Researcher: The target is a DUF2513 domain-containing protein from Lactiplantibacillus plantarum: MELNHELIRSLLLFVESNDSLLGVSDDQLRDFVKKQNVSYEQLTYVIRRLEEKDLINAYIQTGSNIVVDMSINSLTFDGHAYLDNIRDPEVWKKTKSVTSKLASVSMDIAVKVASNVVIKMLGLD

The starting antibody Fv, numbered sequentially along each chain, is: VH: QVQLVQSGGGVVQPGRSLKLSCLASGYDLDDLRINWVKQRPGRGLEWIGRIRYNDGTTHYNQDFKDRFTISRDKSKNTLYLQMNSLRPEDTAVYYCARLENQSLSDWGQGTLVTVSS VL: DIQMTQSPSTLSASVGDRVTITCKASENIKILLSWYQQKPGKAPKLLIYGAFRLQTGVPSRFSGSGSGTDFTLTISSLQPDDFATYYCGQKMDKIITFGQGTKVEVK

Predicted structure:
């Protein structure tokens, strides 16, 4: 499955806006997928990739090899850093422009490109 | 369903090197993240670092970063802890453990390393 | 780094006792806290993750509670199999840190 980076940006913003002690619940995530017009399976794929890259702290429960419950407790330090870069519409626009040259973009590439875009915009290169 | 079988320990002299192995098996090895944990005799647990099996990305406890290297060989389904310039205080049991749900869910059986003259 | 402090360091108890172990984090870790059990000569075993979530195969006499900086592991009725050392651990970010351990031994 190809990473949906627009969904990732929307999810990270959603997690940030829901800074409760328990984080974002499964019910909230199911409502989020309806609003984003994506499947729960597409969201699961995104959450696993974000968790593997250490951008979020997630809990994923499975039963009979099916995900039965998910929650996202928080953004990590790196998750906040990535979001801080891409929340700015100009950074996001330029990040998408750079990454559009590729057939698919890994989470690792997206993070590096966004950071480089910010560095270039600030003249620190 | 992940199983972790450890090997490679032993008795070594100070200043020498040793490479510990952690053989992994299970369905989602590409999602596997393996941590190394040190436990000195009669002491608590100390996290050394972690590797993401899929792409080899590592994170380290700064106390170990200069002498210890974590790696993997996908052709052998094996994770490694390379320990260099060994000191007597490195005498410990070393565990590999899977990170899942922000916790160490599955542990290898442990490997004893003894650093002694 | 986030430091984890357990108390007590050692606890003497009898079969049937209610046992309570506490863990304090040096900063807010929300619910990103785990509990481990270790017996002599054996690897640690995960009991509780997410402060209160019981790992598969762990008896229901074990429970966890707390949030923020203060966490508790409770054994409702101690069994002979429960004499062991218990560790809390956190992973709020990249780094994992553990408490120093609590030894539960026969009274």
């Amino acid at each position: 499955m190809e990473l949906n980076h627009e969904l990732i940006r929307s999810l990270l913003l959603f997690v940030e806006s829901n800074d409760s002690l328990l984080g974002v619940s499964d019910d909230q995530l199911r409502d989020f997928v309806k609003k984003q017009n994506v499947s729960y399976e597409q969201l699961t794929y995104v959450i696993r990739r974000l968790e593997e890259k250490d951008l979020i702290n997630a809990y994923i429960q499975t039963g009979s090899n099916i995900v039965v419950d998910m929650s996202i407790n928080s953004l990590t330090f790196d998750g906040h850093a990535y979001l801080d870069n891409i929340r700015d519409p100009e950074v996001w626009k330029k990040t998408k422009s750079v990454t559009s040259k590729l057939a698919s973009v890994s989470m690792d590439i997206a993070v590096k490109v966004a950071s480089n875009v910010v560095i270039k915009m600030l003249g620190l290169d | 369903q992940v199983q972790l079988v450890q090997s490679g320990g032993g008795v070594v002299q100070p200043g020498r090197s040793l490479k510990l192995s952690c053989l992994a098996s299970g369905y989602d090895l590409d999602d596997l993240r393996i941590n190394w944990v040190k436990q000195r005799p009669g002491r608590g647990l100390e996290w050394i670092g972690r590797i993401r099996y899929n792409d080899g990305t590592t994170h380290y406890n700064q106390d170990f970063k200069d002498r210890f290297t974590i790696s993997r060989d996908k052709s052998k389904n094996t994770l490694y802890l390379q320990m260099n310039s060994l000191r007597p205080e490195d005498t410990a049991v070393y565990y590999c453990a899977r990170l899942e749900n922000q916790s160490l869910s599955d542990w290898g059986q442990g490997t004893l390393v003894t650093v002694s003259s | 780094d986030i430091q984890m402090t357990q108390s007590p360091s050692t606890l003497s108890a009898s079969v049937g006792d209610r046992v309570t172990i506490t863990c304090k984090a040096s900063e807010n870790i929300k619910i990103l806290l785990s509990w481990y059990q270790q017996k002599p000569g054996k690897a640690p075993k995960l009991l509780i993750y997410g402060a209160f979530r019981l790992q598969t195969g762990v008896p229901s006499r074990f429970s966890g509670s707390g949030s923020g900086t203060d966490f508790t592991l409770t054994i409702s009725s101690l069994q002979p199999d429960d004499f062991a050392t218990y560790y809390c651990g956190q992973k709020m970010d990249k780094i994992i840190t553990f408490g120093q351990g609590t030894k539960v031994e026969v009274k």

Modeller: All structures and binding effects here are computed predictions, not measurements.

Researcher: Does light D93->Y bind more tightly than the starting baseline?

Modeller: No, predicted binding is far weaker. In CDR-L3, light D93 rests against target F77 and hydrogen-bonds to its backbone. Tyrosine removes a like charge near target D54 but may be too bulky, and the mutant has no reliable placement.

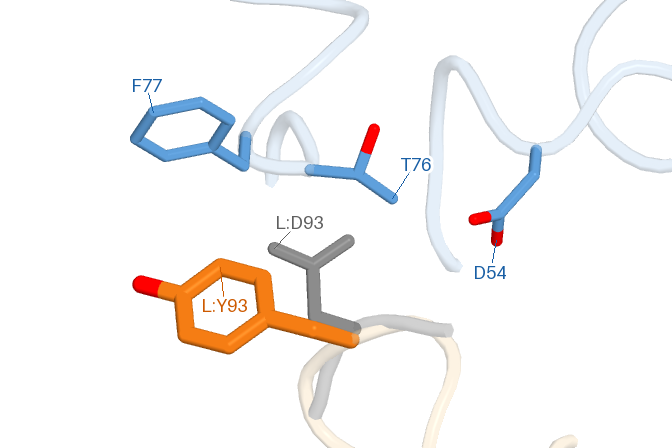
Light D93->Y near target D54, T76 and F77, with the old side chain gray, the new one orange and the target blue. Each close-up shows one of several predicted models, with close polar atoms joined by dashes; the discussion ignores those that don't recur across predictions.

Researcher: Is binding lower or higher after light L32->I?

Modeller: Essentially the same in the prediction, so leucine stays. This CDR-L1 residue lies against target N57, Y59 and N73. Isoleucine gives up Y59, but heavy Q102 picks up that contact, perhaps compensating.

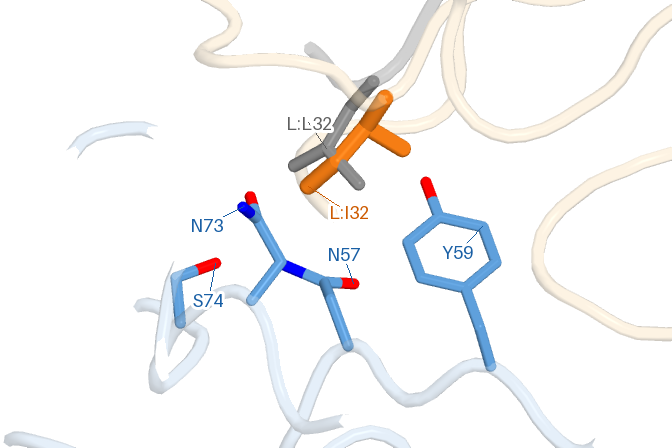
Light L32->I beside target N57, Y59 and N73.

Researcher: Will light K30->P/L32->I engage the target more strongly?

Modeller: No, less strongly, the prediction says, with no dependable pose. Light K30, also in CDR-L1, lies along target L21, N73 and S74. Since L32->I alone is neutral, proline is the likely cause: it lacks lysine's reach and constrains the loop.

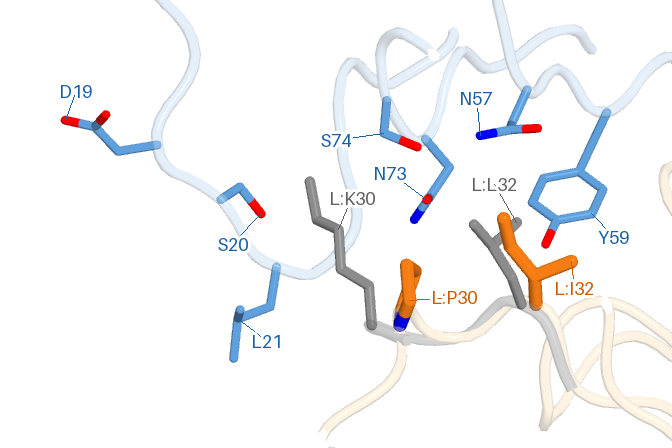
Light K30->P/L32->I near target L21, Y59, N73 and S74.

Researcher: Would heavy D31->N with light K30->R leave binding unaffected?

Modeller: No, predicted binding rises, and this mutant becomes the baseline. Arginine keeps lysine's packing and adds hydrogen bonds to target N73 and the backbones of S20 and N73. In CDR-H1, asparagine gives up a salt bridge with target R49 but removes a like charge near E52. Either change could be responsible.

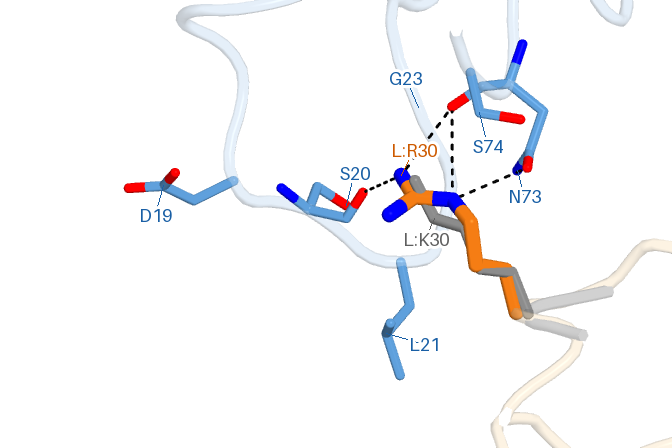
Light K30->R near target S20, L21, N73 and S74.

Researcher: Is heavy R33->G bad news for binding?

Modeller: Yes, predicted binding falls sharply. This CDR-H1 arginine forms a salt bridge with E51 on a target helix and hydrogen-bonds to its backbone. Glycine has no side chain for either job, which probably explains why no convincing pose emerges.

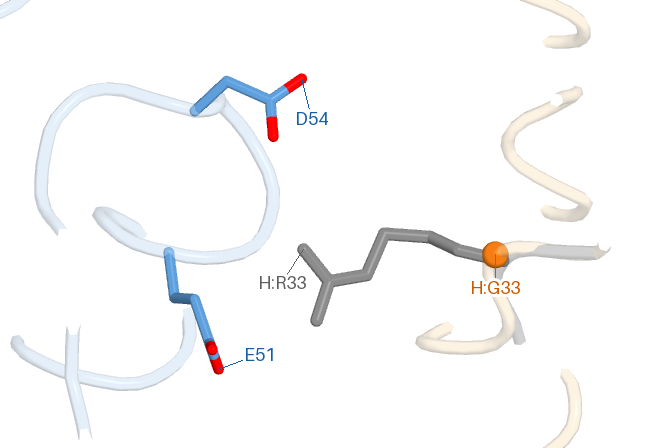
Heavy R33->G, laid onto the earlier pose, near target E51 and D54.

Researcher: Does light Y49->M/D93->G bind more tightly than the baseline?

Modeller: No, modelled binding is weaker and the pose shifts. Framework residue light Y49 lies against target Y59, whereas methionine finds no lasting contact. Light D93 only grazes target T76 and F77 in this baseline, and glycine ends up brushing Y59 and D69. Losing the aromatic contact may matter, but the changes cannot be separated.

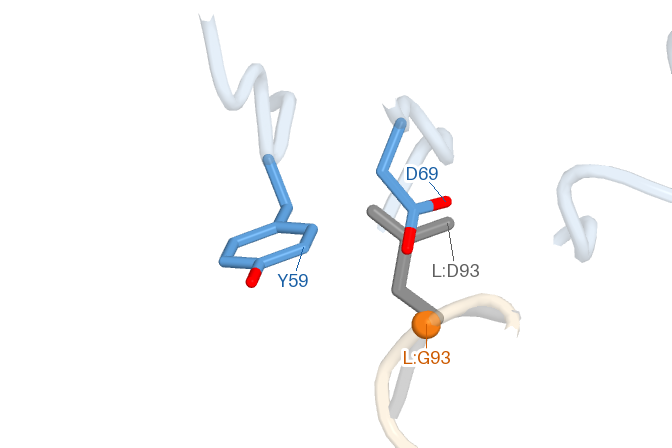
Light D93->G near target Y59 and D69, with the old binder laid onto the new pose.

Researcher: Is binding lower or higher after light N28->Y/M92->K?

Modeller: Much lower in the prediction, with no trustworthy pose. Light N28 in CDR-L1 merely skims target L21, while M92 in CDR-L3 hydrogen-bonds through its backbone to target N57. Lysine could in principle keep that bond, so the contacts don't explain the loss.

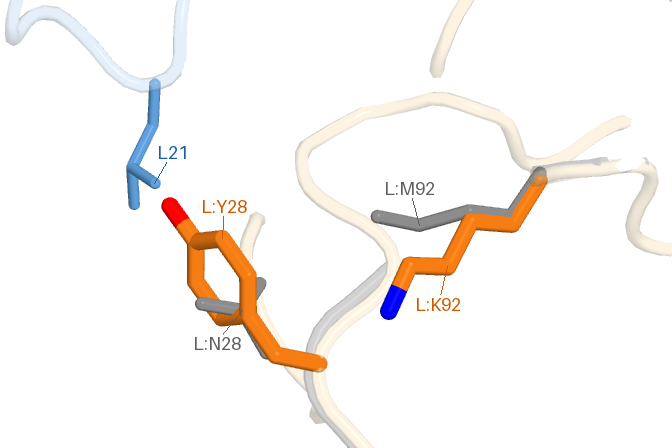
Light N28->Y/M92->K, laid onto the earlier pose, with target L21.

Researcher: Will heavy N101->I engage the target more strongly?

Modeller: No, predicted engagement is far weaker, and the placement is uncertain. This CDR-H3 asparagine sits against Y59 on a target strand and hydrogen-bonds to the backbone of I60. Isoleucine's side chain cannot hydrogen-bond, so it may leave that backbone without a partner.

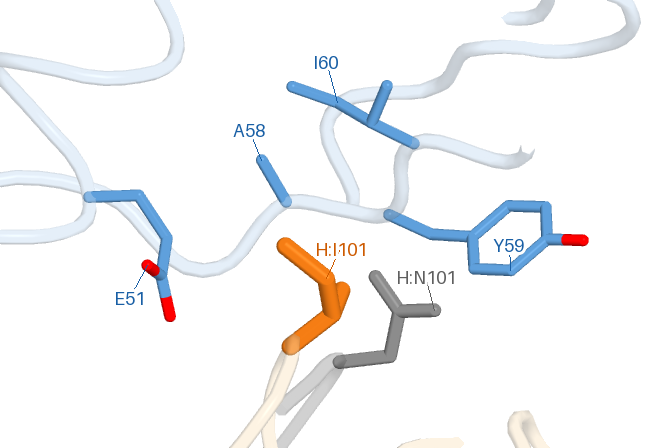
Heavy N101->I near target A58, Y59 and I60.

Researcher: Would light N28->E leave binding unaffected?

Modeller: Yes, the predicted effect is negligible, and the baseline stands. Both side chains only skim target L21, so the new charge seems to have little to act on.

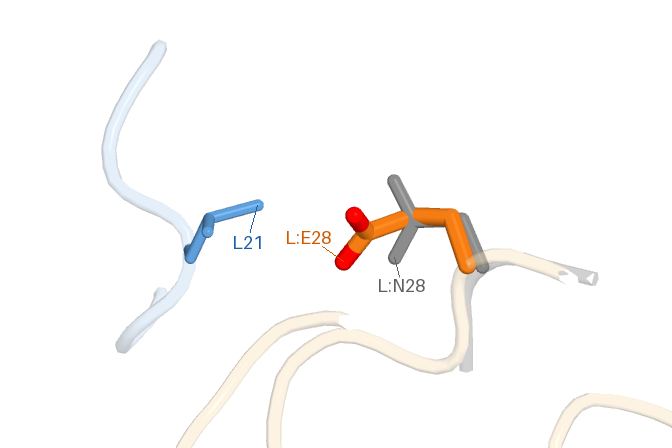
Light N28->E beside target L21.

Researcher: Is heavy H59->M with light D93->V bad news?

Modeller: Yes, predicted binding drops and the antibody sits differently. Heavy position 59, in CDR-H2, makes no persistent contact either way. Valine leaves target T76 and F77 for D26, Y59 and D69. Tyrosine, glycine and valine at light 93 all accompany a lost or shifted pose, suggesting aspartate helps orient the antibody, though only tyrosine is tested alone.

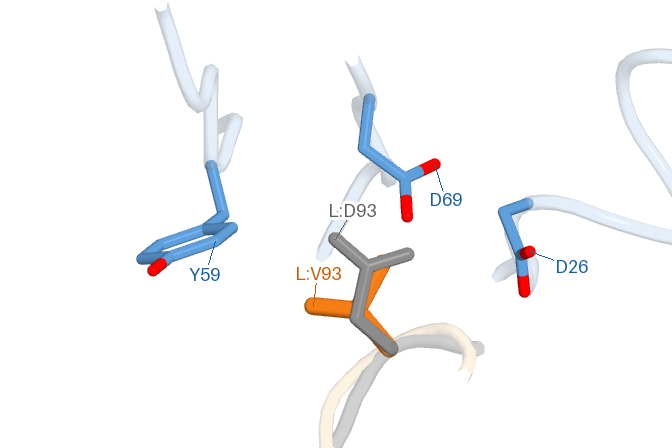
Light D93->V near target D26, Y59 and D69, with the old binder laid onto the new pose.

Researcher: Does light R30->N bind more tightly than the baseline?

Modeller: No, it is predicted to bind far more weakly, with no settled pose. Asparagine can donate hydrogen bonds, but is probably too short to span target S20, L21, N73 and S74 as arginine does, and it lacks the charge.

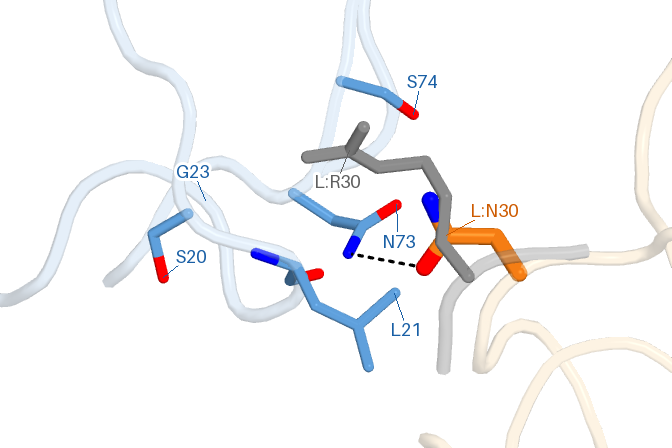
Light R30->N near target S20, L21, N73 and S74.

Researcher: Is binding lower or higher after light L32->N?

Modeller: Higher in the prediction, making this the baseline. Leucine only packs here, whereas the similarly sized asparagine hydrogen-bonds to target Y59 and N73. Neighbouring light I31 also moves its contact from target L22 to Y59. With isoleucine making no difference, this spot appears to reward polarity over a different hydrophobic shape.

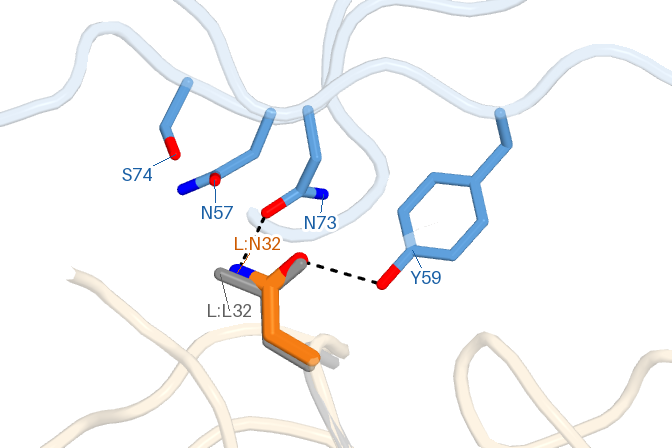
Light L32->N beside target N57, Y59 and N73.

Researcher: Will light R30->L/G50->T engage the target more strongly?

Modeller: No, far less strongly, as modelled. Leucine loses arginine's hydrogen bonds and touches only target S74. In CDR-L2, glycine grazes target Y59 and threonine grazes N73, while heavy Q102 and light I31 lose contact with Y59. Losing arginine fits the other results at light 30, but threonine may contribute.

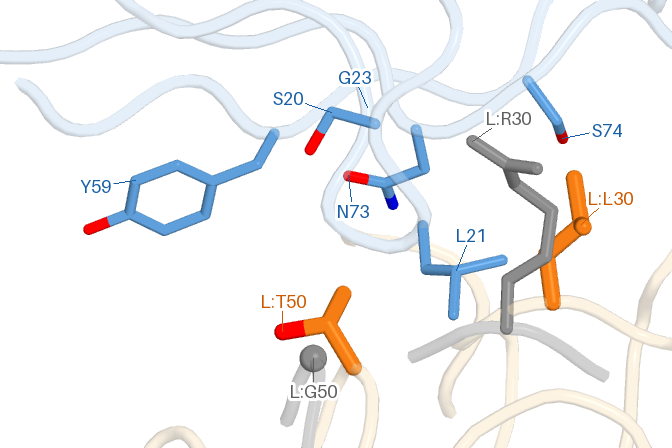
Light R30->L/G50->T near target S20, Y59, N73 and S74.

Researcher: Would heavy R52->N leave binding unaffected?

Modeller: No, predicted binding rises, and the change is kept. This CDR-H2 arginine begins with a salt bridge to target E52, but in the baseline it only sits near the like-charged K53. Asparagine removes that likely repulsion, nestles against E52 and hydrogen-bonds to its backbone. Heavy N54 gains a hydrogen bond to target E52 and heavy E100 a salt bridge with R48, although heavy R33 and Q102 lose hydrogen bonds to E51.

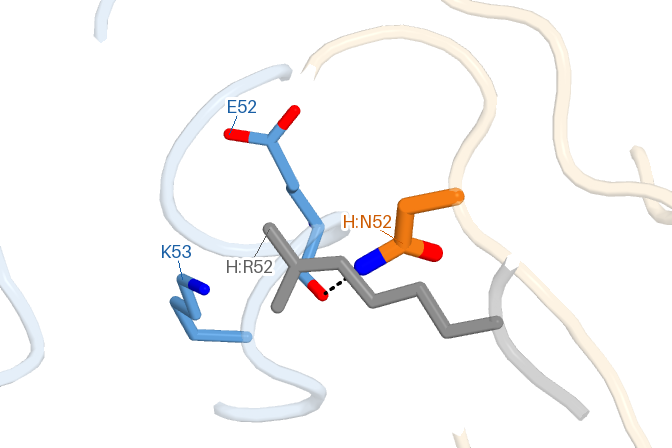
Heavy R52->N beside target E52 and K53.

Researcher: Which design is best overall?

Modeller: That last mutant, combining heavy D31->N/R52->N with light K30->R/L32->N. It has a confidently modelled interface and is predicted to bind far better than the start: VH: QVQLVQSGGGVVQPGRSLKLSCLASGYDLDNLRINWVKQRPGRGLEWIGRINYNDGTTHYNQDFKDRFTISRDKSKNTLYLQMNSLRPEDTAVYYCARLENQSLSDWGQGTLVTVSS VL: DIQMTQSPSTLSASVGDRVTITCKASENIRINLSWYQQKPGKAPKLLIYGAFRLQTGVPSRFSGSGSGTDFTLTISSLQPDDFATYYCGQKMDKIITFGQGTKVEVK

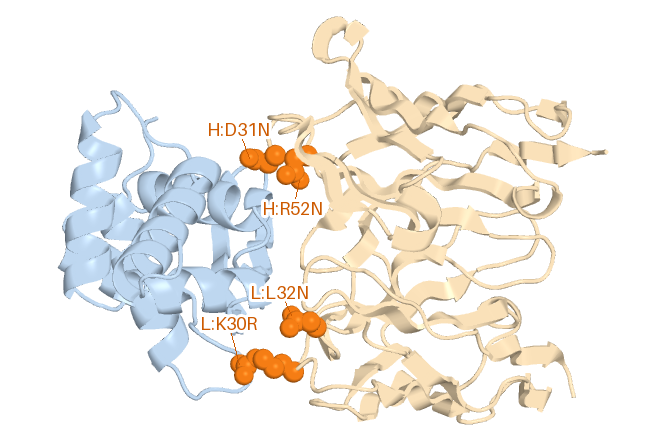
The final complex, target pale blue and binder pale orange, with side chains that differ from the start as orange spheres.

Researcher: What does this target want from a binder?

Modeller: Along the target's strands, the predictions favor hydrogen bonding: asparagine at light 32 for Y59 and N73, and at heavy 101 for the I60 backbone. At light 30 they favor a long, positive donor, with arginine reaching the target's S20 loop and N73.

On the helix, they favor arginine at heavy 33 for target E51, but neutral asparagine at heavy 52, where target E52 and K53 place opposite charges side by side. Light D93 near target F77 looks worth keeping, as does, less certainly, light Y49 against target Y59.

They argue against shortening light 30, stripping heavy 33 of its side chain, making heavy 101 hydrophobic or putting a bulky ring at light 93.